Mutational analysis of a minibinder against a bacterial glutathione peroxidase

A loop-borne cysteine, the catalytic residue of this peroxide-reducing enzyme family, marked the target site on a bacterial glutathione peroxidase. All structures and binding effects described here came from modelling, and none is an experimental finding.

Target sequence: MMSIYQFSVMDSQANPVSLSQYQGKVLLIVNTATGCGFTPQYEQLEQLYQTFHQQGFDILDFPCNQFGNQAPESNAEIQSFCQLNYHTSFTTFAKIDVNGPHASPLFEYLKKAKGGLLIKDIKWNFTKFLINQQGEVVKRYAPTTTPLAIKKEIQQLLANKKIT

Starting binder, 89 residues: MSERRELTNEELKEIEDEIKDKYGVKVNVDEEYDDGENEADPYLVGITIIAEKPDLDEDEVREIVKKVMKKYGVSVKKVTIAYHPPVVQ

Predicted structure:
Amino acid sequence: MMSIYQFSVMDSQANPVSLSQYQGKVLLIVNTATGCGFTPQYEQLEQLYQTFHQQGFDILDFPCNQFGNQAPESNAEIQSFCQLNYHTSFTTFAKIDVNGPHASPLFEYLKKAKGGLLIKDIKWNFTKFLINQQGEVVKRYAPTTTPLAIKKEIQQLLANKKIT
Amino acid sequence: MSERRELTNEELKEIEDEIKDKYGVKVNVDEEYDDGENEADPYLVGITIIAEKPDLDEDEVREIVKKVMKKYGVSVKKVTIAYHPPVVQ
Repeated sequence: MMSIYQFSVMDSQANPVSLSQYQGKVLLIVNTATGCGFTPQYEQLEQLYQTFHQQGFDILDFPCNQFGNQAPESNAEIQSFCQLNYHTSFTTFAKIDVNGPHASPLFEYLKKAKGGLLIKDIKWNFTKFLINQQGEVVKRYAPTTTPLAIKKEIQQLLANKKIT
Repeated sequence: MSERRELTNEELKEIEDEIKDKYGVKVNVDEEYDDGENEADPYLVGITIIAEKPDLDEDEVREIVKKVMKKYGVSVKKVTIAYHPPVVQ
């Protein structure tokens, strides 16, 4: 079965990062934009991170400029914005495309792995994917679903420690 | 005997296009999947309209969504309209 661990992504300094380092963790993968009206969601993402990180949870933040050109800054500026304005502790990666011919292979996989019978393009900033401890997509959440609305599902995955 | 089904990208785009034709603004339309608590309703589909500016008539937008969904035989339980104006720096 295919998982996210086959992919590598670029961190904010353009160094490759293998997602296999996240084996055994519950992950929330989110495409974001610093200029979006949904940026208050960064606060709730940080709350989830602080609540669950020590229990094996991580958030992977992927800035994206495809929706309204709302993330035009450099990767360094984006990281500084998140740290200074929302005090985020989770990792912000290099900016990517999520749709179209240059879409990140990770997001092409995410779009195909969960969405029932049909592949669904990313619709806006702050679309979220919940990943279990085996690197499998559990659920996709619309941009309007707040991070805290996902809290119980994260708790359930973390409580089920059958993964060895 | 109605079948539960997902909406296609083309069906979602029809909603986007009708709103653009009426208001001249681009919106994005996404689905919410809900395992409804009422098993007598064969389709529980949440529709989210993602708009940049609050210059839409929300009642009329809801009617557009319901009209298109009815055309495809899908019941709409709720329509959420969310506004995301750019953050001014």

Each variant was built on and compared with the incumbent, the best design up to that point, beginning with the starting binder. All mutations were in the binder.

(1) In the p.Thr8Ile, p.Glu31Arg, p.Ala82Tyr variant, predicted recognition of the target was poorer than in the incumbent. Loop residue Thr8 had rested against target Leu118, Glu31 in strand 1 had formed a salt bridge with target Lys120, and Ala82 in strand 3 had lain against target Phe38. The variant could not be placed reliably. Reversing the charge opposite Lys120 was a plausible but unisolated cause.

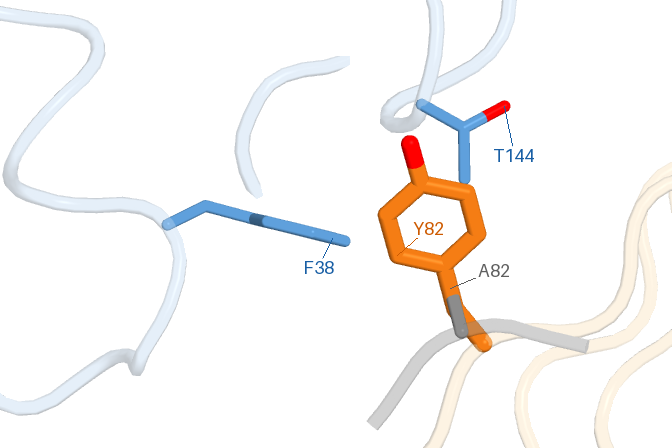
The p.Ala82Tyr mutation is shown with target Phe38 and Thr144, with the old side chain gray, the new one orange and target residues blue. These views use one predicted model apiece and draw its polar contacts as dashes; some don't hold up in repeat predictions, and the text doesn't count them.

(2) The predicted outcome of p.Tyr83Phe was a loss of binding. Tyr83, in strand 3, had only grazed target Phe38, yet removing its hydroxyl left the binding mode uncertain. The contacts did not explain this result.

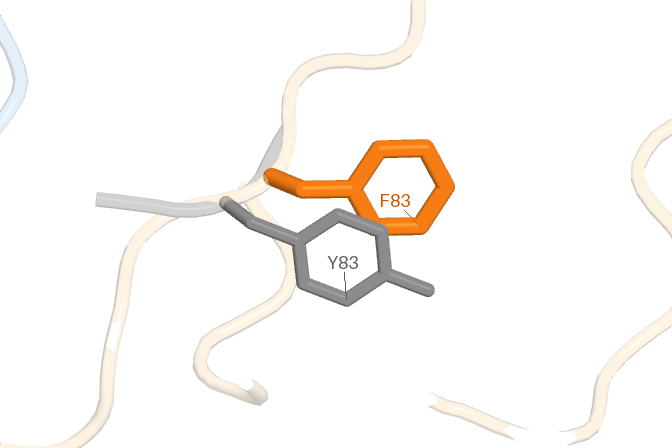
The p.Tyr83Phe mutation is shown, with no target residue near enough to be drawn.

(3) Relative to the incumbent, p.Leu12Lys with p.Ala82Glu made a much poorer predicted binder. Leu12, in helix 1, had brushed target Lys123, and Ala82 had contacted target Phe38. No dependable complex emerged. A lysine near another lysine, or a carboxylate against an aromatic face, might have been responsible.

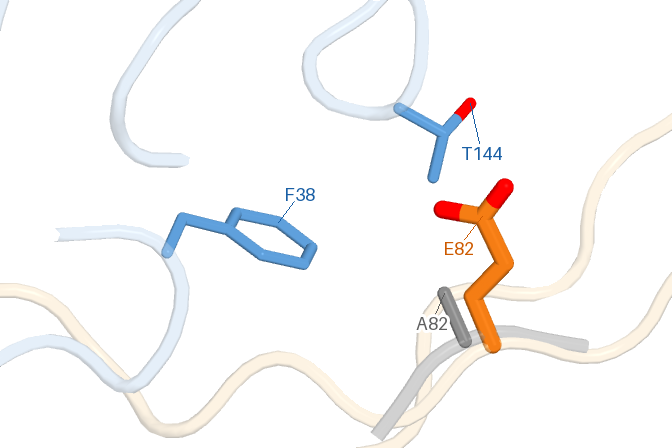
The p.Ala82Glu mutation is overlaid on the earlier pose with target Phe38 and Thr144.

(4) Engineered into the incumbent, p.Val29Tyr, p.Pro86Asn and p.Gln89Val greatly loosened predicted binding. The original residues had made only glancing contacts: Val29 in strand 1 with target Lys123 and, in the C-terminal tail, Pro86 with target Gly35 and Gln70 and Gln89 with target Phe81. The variant's placement was uncertain, and these light contacts offered no clear explanation.

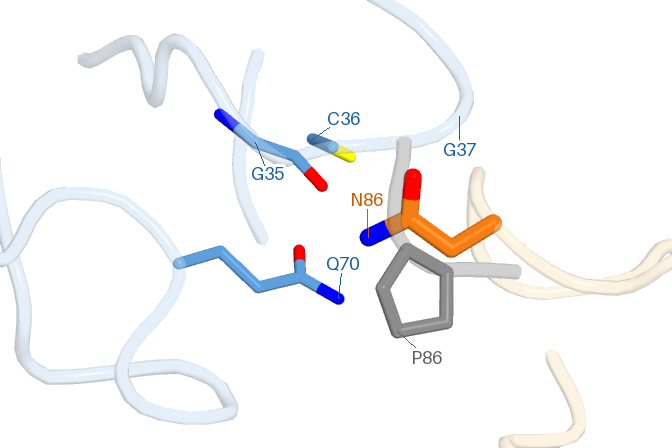
The p.Pro86Asn mutation is overlaid on the earlier pose with target Gly35, Cys36, Gly37 and Gln70.

(5) In the p.Thr48Val, p.His84Asp variant, predicted recognition was greatly improved, and it became the incumbent. Val48, in strand 2, kept the threonine's contact with target Thr144. His84, in strand 3, had lain against target Phe38 and Trp124 and hydrogen-bonded to the latter. Asp84 retained that bond, contacted target Cys36, and added hydrogen bonds to target Gln70 and the Gly37 backbone. The binder's tail gave up backbone bonds to target Gly35 and Gly37 and engaged Gly68 and Gln70. A compact carboxylate probably suited this cluster of hydrogen-bond donors, although neither mutation was tested alone.

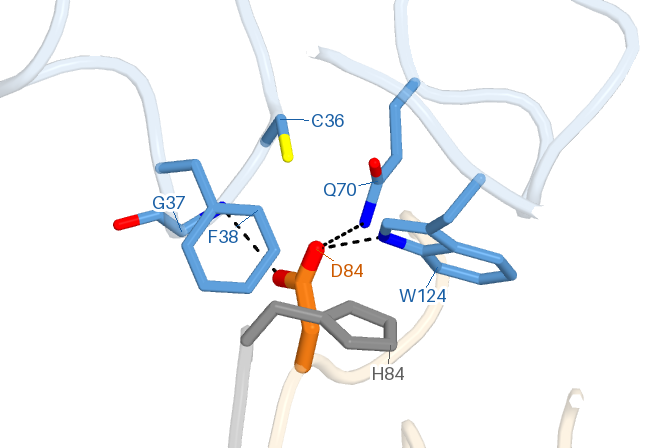
The p.His84Asp mutation is shown with target Cys36, Gly37, Phe38, Gln70 and Trp124.

(6) The predicted outcome of p.Glu6Ala with p.Asp84Met was a loss of binding. Glu6, in the N-terminal loop, had formed a salt bridge with target Lys120 and a hydrogen bond to the target Leu118 backbone, whereas alanine merely skimmed Lys120. Met84 lay against target Phe38 and Trp124 without the aspartate's hydrogen bonds. The binder shifted, and its tail lost contact with target Gly68. Nonpolar contact apparently did not compensate for the lost polar interactions.

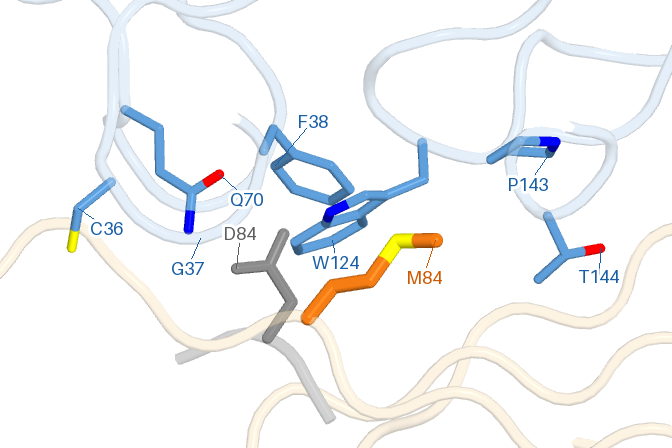
The p.Asp84Met mutation is shown with target residues including Cys36, Phe38, Gln70 and Trp124.

(7) Relative to the incumbent, p.Asn9Asp, p.Ile50Lys and p.Val87Ile together made a much poorer predicted binder. Asn9, in helix 1, had contacted target Lys120; Asp9 paired with target Lys123 but approached the like charge of target Asp121. Ile50, in strand 2, had covered target Phe38, Trp124 and Pro143, of which lysine retained only Trp124. In the tail, Ile87 met target Gly35 and lacked the valine's backbone bond to target Gly68. Any of these changes could have contributed.

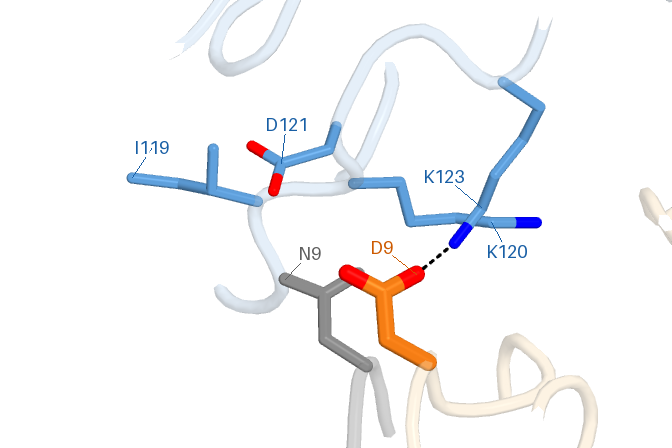
The p.Asn9Asp mutation is shown with target Ile119, Lys120, Asp121 and Lys123.

(8) Engineered into the incumbent, p.Asp30Glu and p.Asp84Ser loosened predicted binding. Glu30, in strand 1, kept the aspartate's salt bridge with target Arg140 and also reached target Ala142. Ser84 still hydrogen-bonded to target Trp124 but lost the bond to target Gly37 and engaged target Gln70 through its own backbone. The binder moved on the target. A hydroxyl seemed an incomplete substitute for the carboxylate, though Glu30 may have shared responsibility.

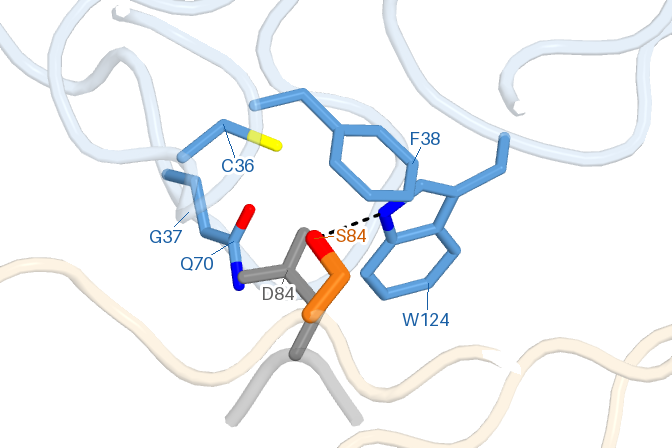
The p.Asp84Ser mutation is shown with target Cys36, Gly37, Phe38, Gln70 and Trp124.

(9) In the p.Val88Pro variant, predicted recognition was improved, and the mutation was carried forward. Val88, in the tail, had made no persistent contact, and proline only brushed target Asn69. However, binder Val87 gained a backbone hydrogen bond to Asn69, and binder Asn9 and Glu32 gained contacts with target Asp121 and Ala142, respectively, while binder Glu6 lost interactions. Proline restricts backbone rotation and may have steadied the tail.

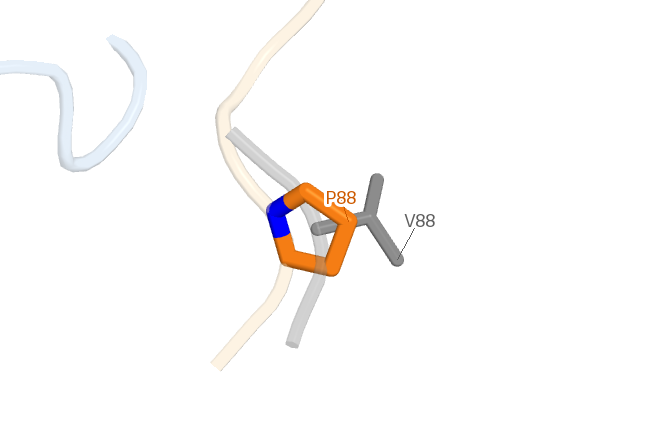
The p.Val88Pro mutation is shown, with no target residue near enough to be drawn.

(10) The predicted outcome of p.Asn9His with p.Pro85Gln was a loss of binding. Asn9 had hydrogen-bonded to the target Ile119 backbone and to both backbone and side chain of target Asp121. Histidine touched Asp121 but made none of these bonds. In the tail, Gln85 lost the proline's backbone bond to target Gln70 and only grazed target Gly37. The small amide and the rigid ring probably each helped to align hydrogen bonds.

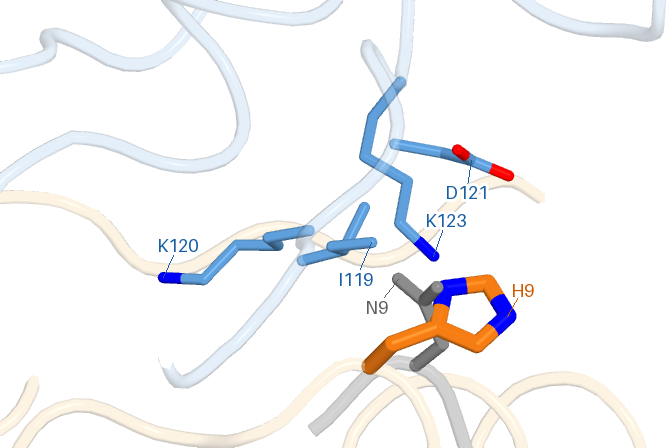
The p.Asn9His mutation is shown with target Ile119, Lys120, Asp121 and Lys123.

(11) Relative to the incumbent, p.Asn9Asp, p.Asp30Glu and p.Ile50Lys together made a much poorer predicted binder. They replaced the residues that had engaged target Asp121, Arg140 and the Phe38–Trp124 pair, respectively, and the complex could not be modelled with confidence. Asp9 and Lys50 had also occurred in variant 7, suggesting that at least one of these charges was poorly tolerated.

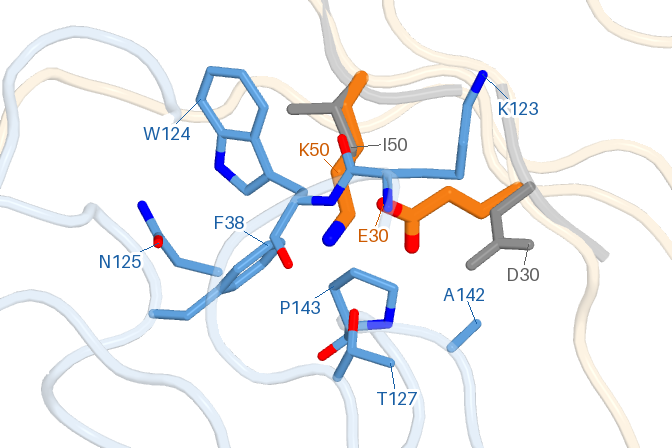
The p.Asp30Glu and p.Ile50Lys mutations are overlaid on the earlier pose with target residues including Phe38, Lys123, Trp124 and Ala142.

(12) Engineered into the incumbent, p.Glu16Ala, p.Pro86Lys and p.Gln89Met greatly loosened predicted binding. Alanine removed the salt bridge from helix 1 to target Lys123. Lys86 exchanged the proline's contact with target Gly68 for contacts with target Asn69 and Gln70, and Met89 reached target Glu73 and Phe81. Meanwhile, binder Asp84 and Pro85 lost their bonds to Gln70, and binder Val87 its bond to Gly68. The new contacts apparently did not offset the disturbed tail and missing ion pair.

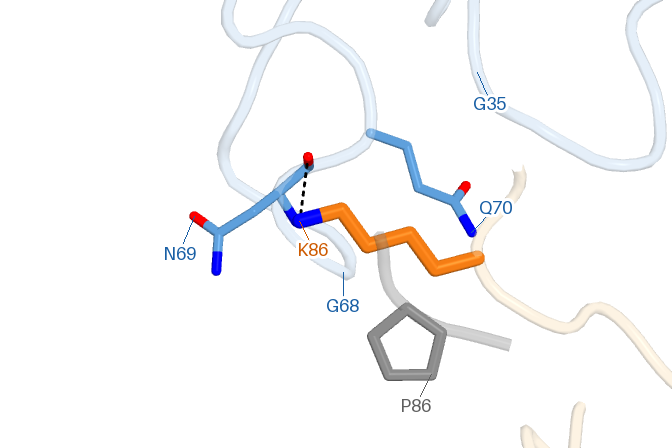
The p.Pro86Lys mutation is shown with target Gly35, Gly68, Asn69 and Gln70.

(13) In the p.Asp30Ala, p.Tyr33Asn, p.Ala82Lys variant, predicted recognition was improved, and all three mutations were carried forward. Ala30 stayed against target Lys123 but gave up the salt bridge to target Arg140. Asn33, in the loop after strand 1, kept the tyrosine's contact with target Lys139 and added a hydrogen bond to the Arg140 backbone. Lys82 lay against target Phe38 and also reached target Thr144, presumably using its flexible aliphatic stem. Binder Glu6 regained its salt bridge with target Lys120. No single mutation could be credited.

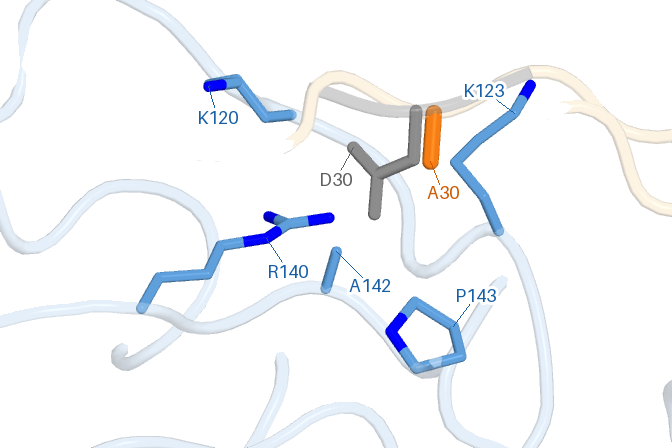
The p.Asp30Ala mutation is shown with target Lys120, Lys123, Arg140, Ala142 and Pro143.

(14) The predicted outcome of p.Glu37Ile with p.Pro85Ser was a large loss of binding. Binder loop position 37 made no lasting target contact with either side chain. Ser85 lost the proline's backbone bond to target Gln70, and binder Val87 lost its bond to target Gly68. Together with variant 10, this suggested that Pro85 held the tail in register, although an indirect effect of Ile37 remained possible.

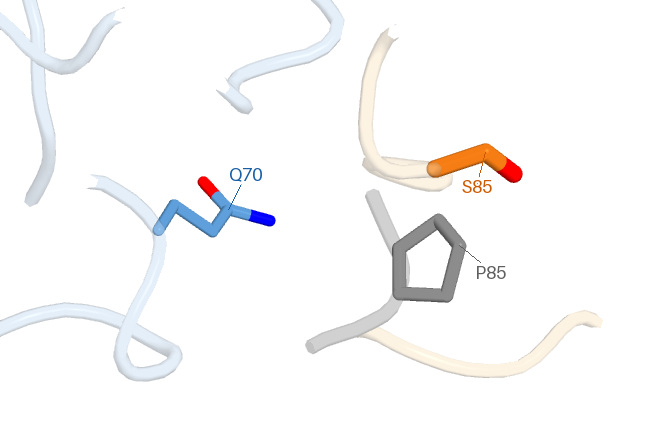
The p.Pro85Ser mutation is shown with target Gln70.

(15) Relative to the incumbent, p.Asn33Ser, p.Ile50Tyr and p.Val87Ser together made a much poorer predicted binder. Ser33 lost the asparagine's contacts with target Lys139 and Arg140. Tyr50 kept target Trp124 but exchanged Phe38 for Lys123 and Pro143. Ser87 left target Gly68, Asn69 and Gln70 and bonded to Gly35. The binder shifted, possibly to accommodate the larger ring, and its Glu31 lost the salt bridge to target Lys120.

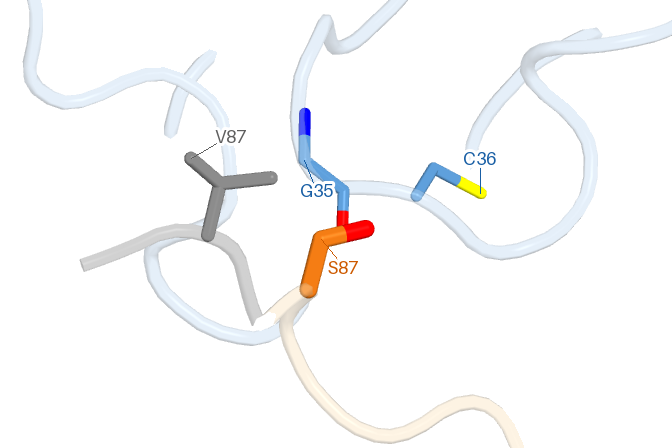
The p.Val87Ser mutation is shown with target Gly35 and Cys36, with the old binder overlaid on the new pose.

(16) Engineered into the incumbent, p.Ile50Gln greatly loosened predicted binding. Isoleucine had spanned target Phe38 and Trp124, whereas glutamine contacted only Trp124. Binder Val48 left target Thr144 for these aromatic residues, evidently without compensating. This single mutation suggested a need for a branched, nonpolar side chain, consistent with the lysine and tyrosine variants.

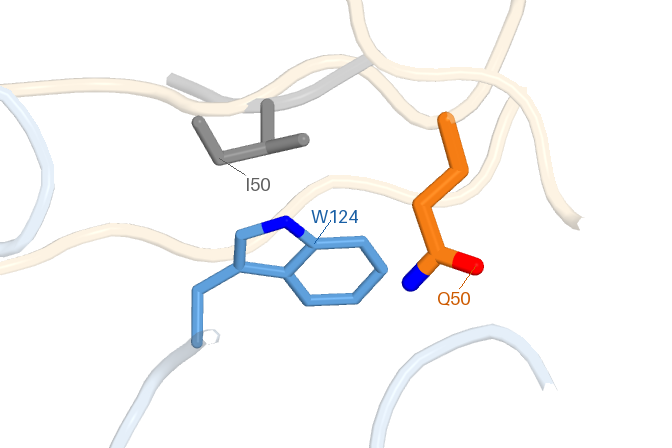
The p.Ile50Gln mutation is shown with target Trp124, with the old binder overlaid on the new pose.

Variant 13 was the best design overall, carrying p.Asp30Ala, p.Tyr33Asn, p.Thr48Val, p.Ala82Lys, p.His84Asp and p.Val88Pro. Its interface was modelled with confidence, and its predicted binding was far better than that of the starting binder.

Final sequence: MSERRELTNEELKEIEDEIKDKYGVKVNVAEENDDGENEADPYLVGIVIIAEKPDLDEDEVREIVKKVMKKYGVSVKKVTIKYDPPVPQ

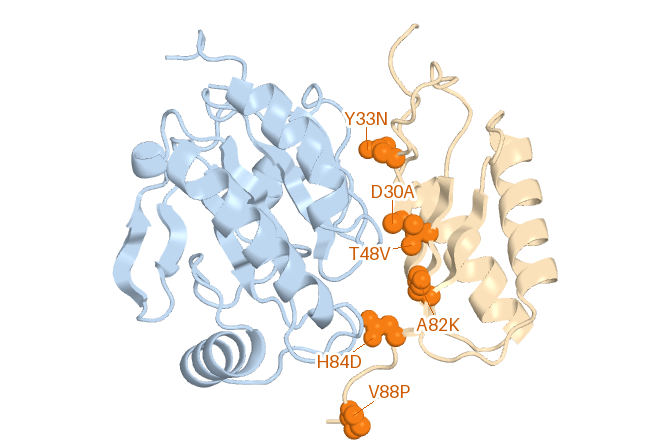
The final complex is shown with the target pale blue, the binder pale orange and side chains that differ from the start as orange spheres.

The predictions favored a binder with nonpolar Ile50 across target Phe38 and Trp124, beside an Asp84 carboxylate that accepted hydrogen bonds from target Gly37, Gln70 and Trp124. They also favored a stiff tail, with prolines at 85, 86 and 88 and Val87, lying along target Gly68 to Gln70. At the edges, the preferred design placed small amides at binder positions 9 and 33 against target Asp121 and the Arg140 backbone, and glutamates at 6, 16 and 31 against target Lys120 and Lys123. The binder's salt bridge to Arg140 was dispensable in that design. The predictions disfavored polar, charged or bulky replacements for Ile50, loss of the carboxylate at 84, an acid at 9 beside target Asp121, and removal of tail prolines. Of the positions favored here, only 50 and 88 were tested by single mutations, so the remaining preferences were less certain.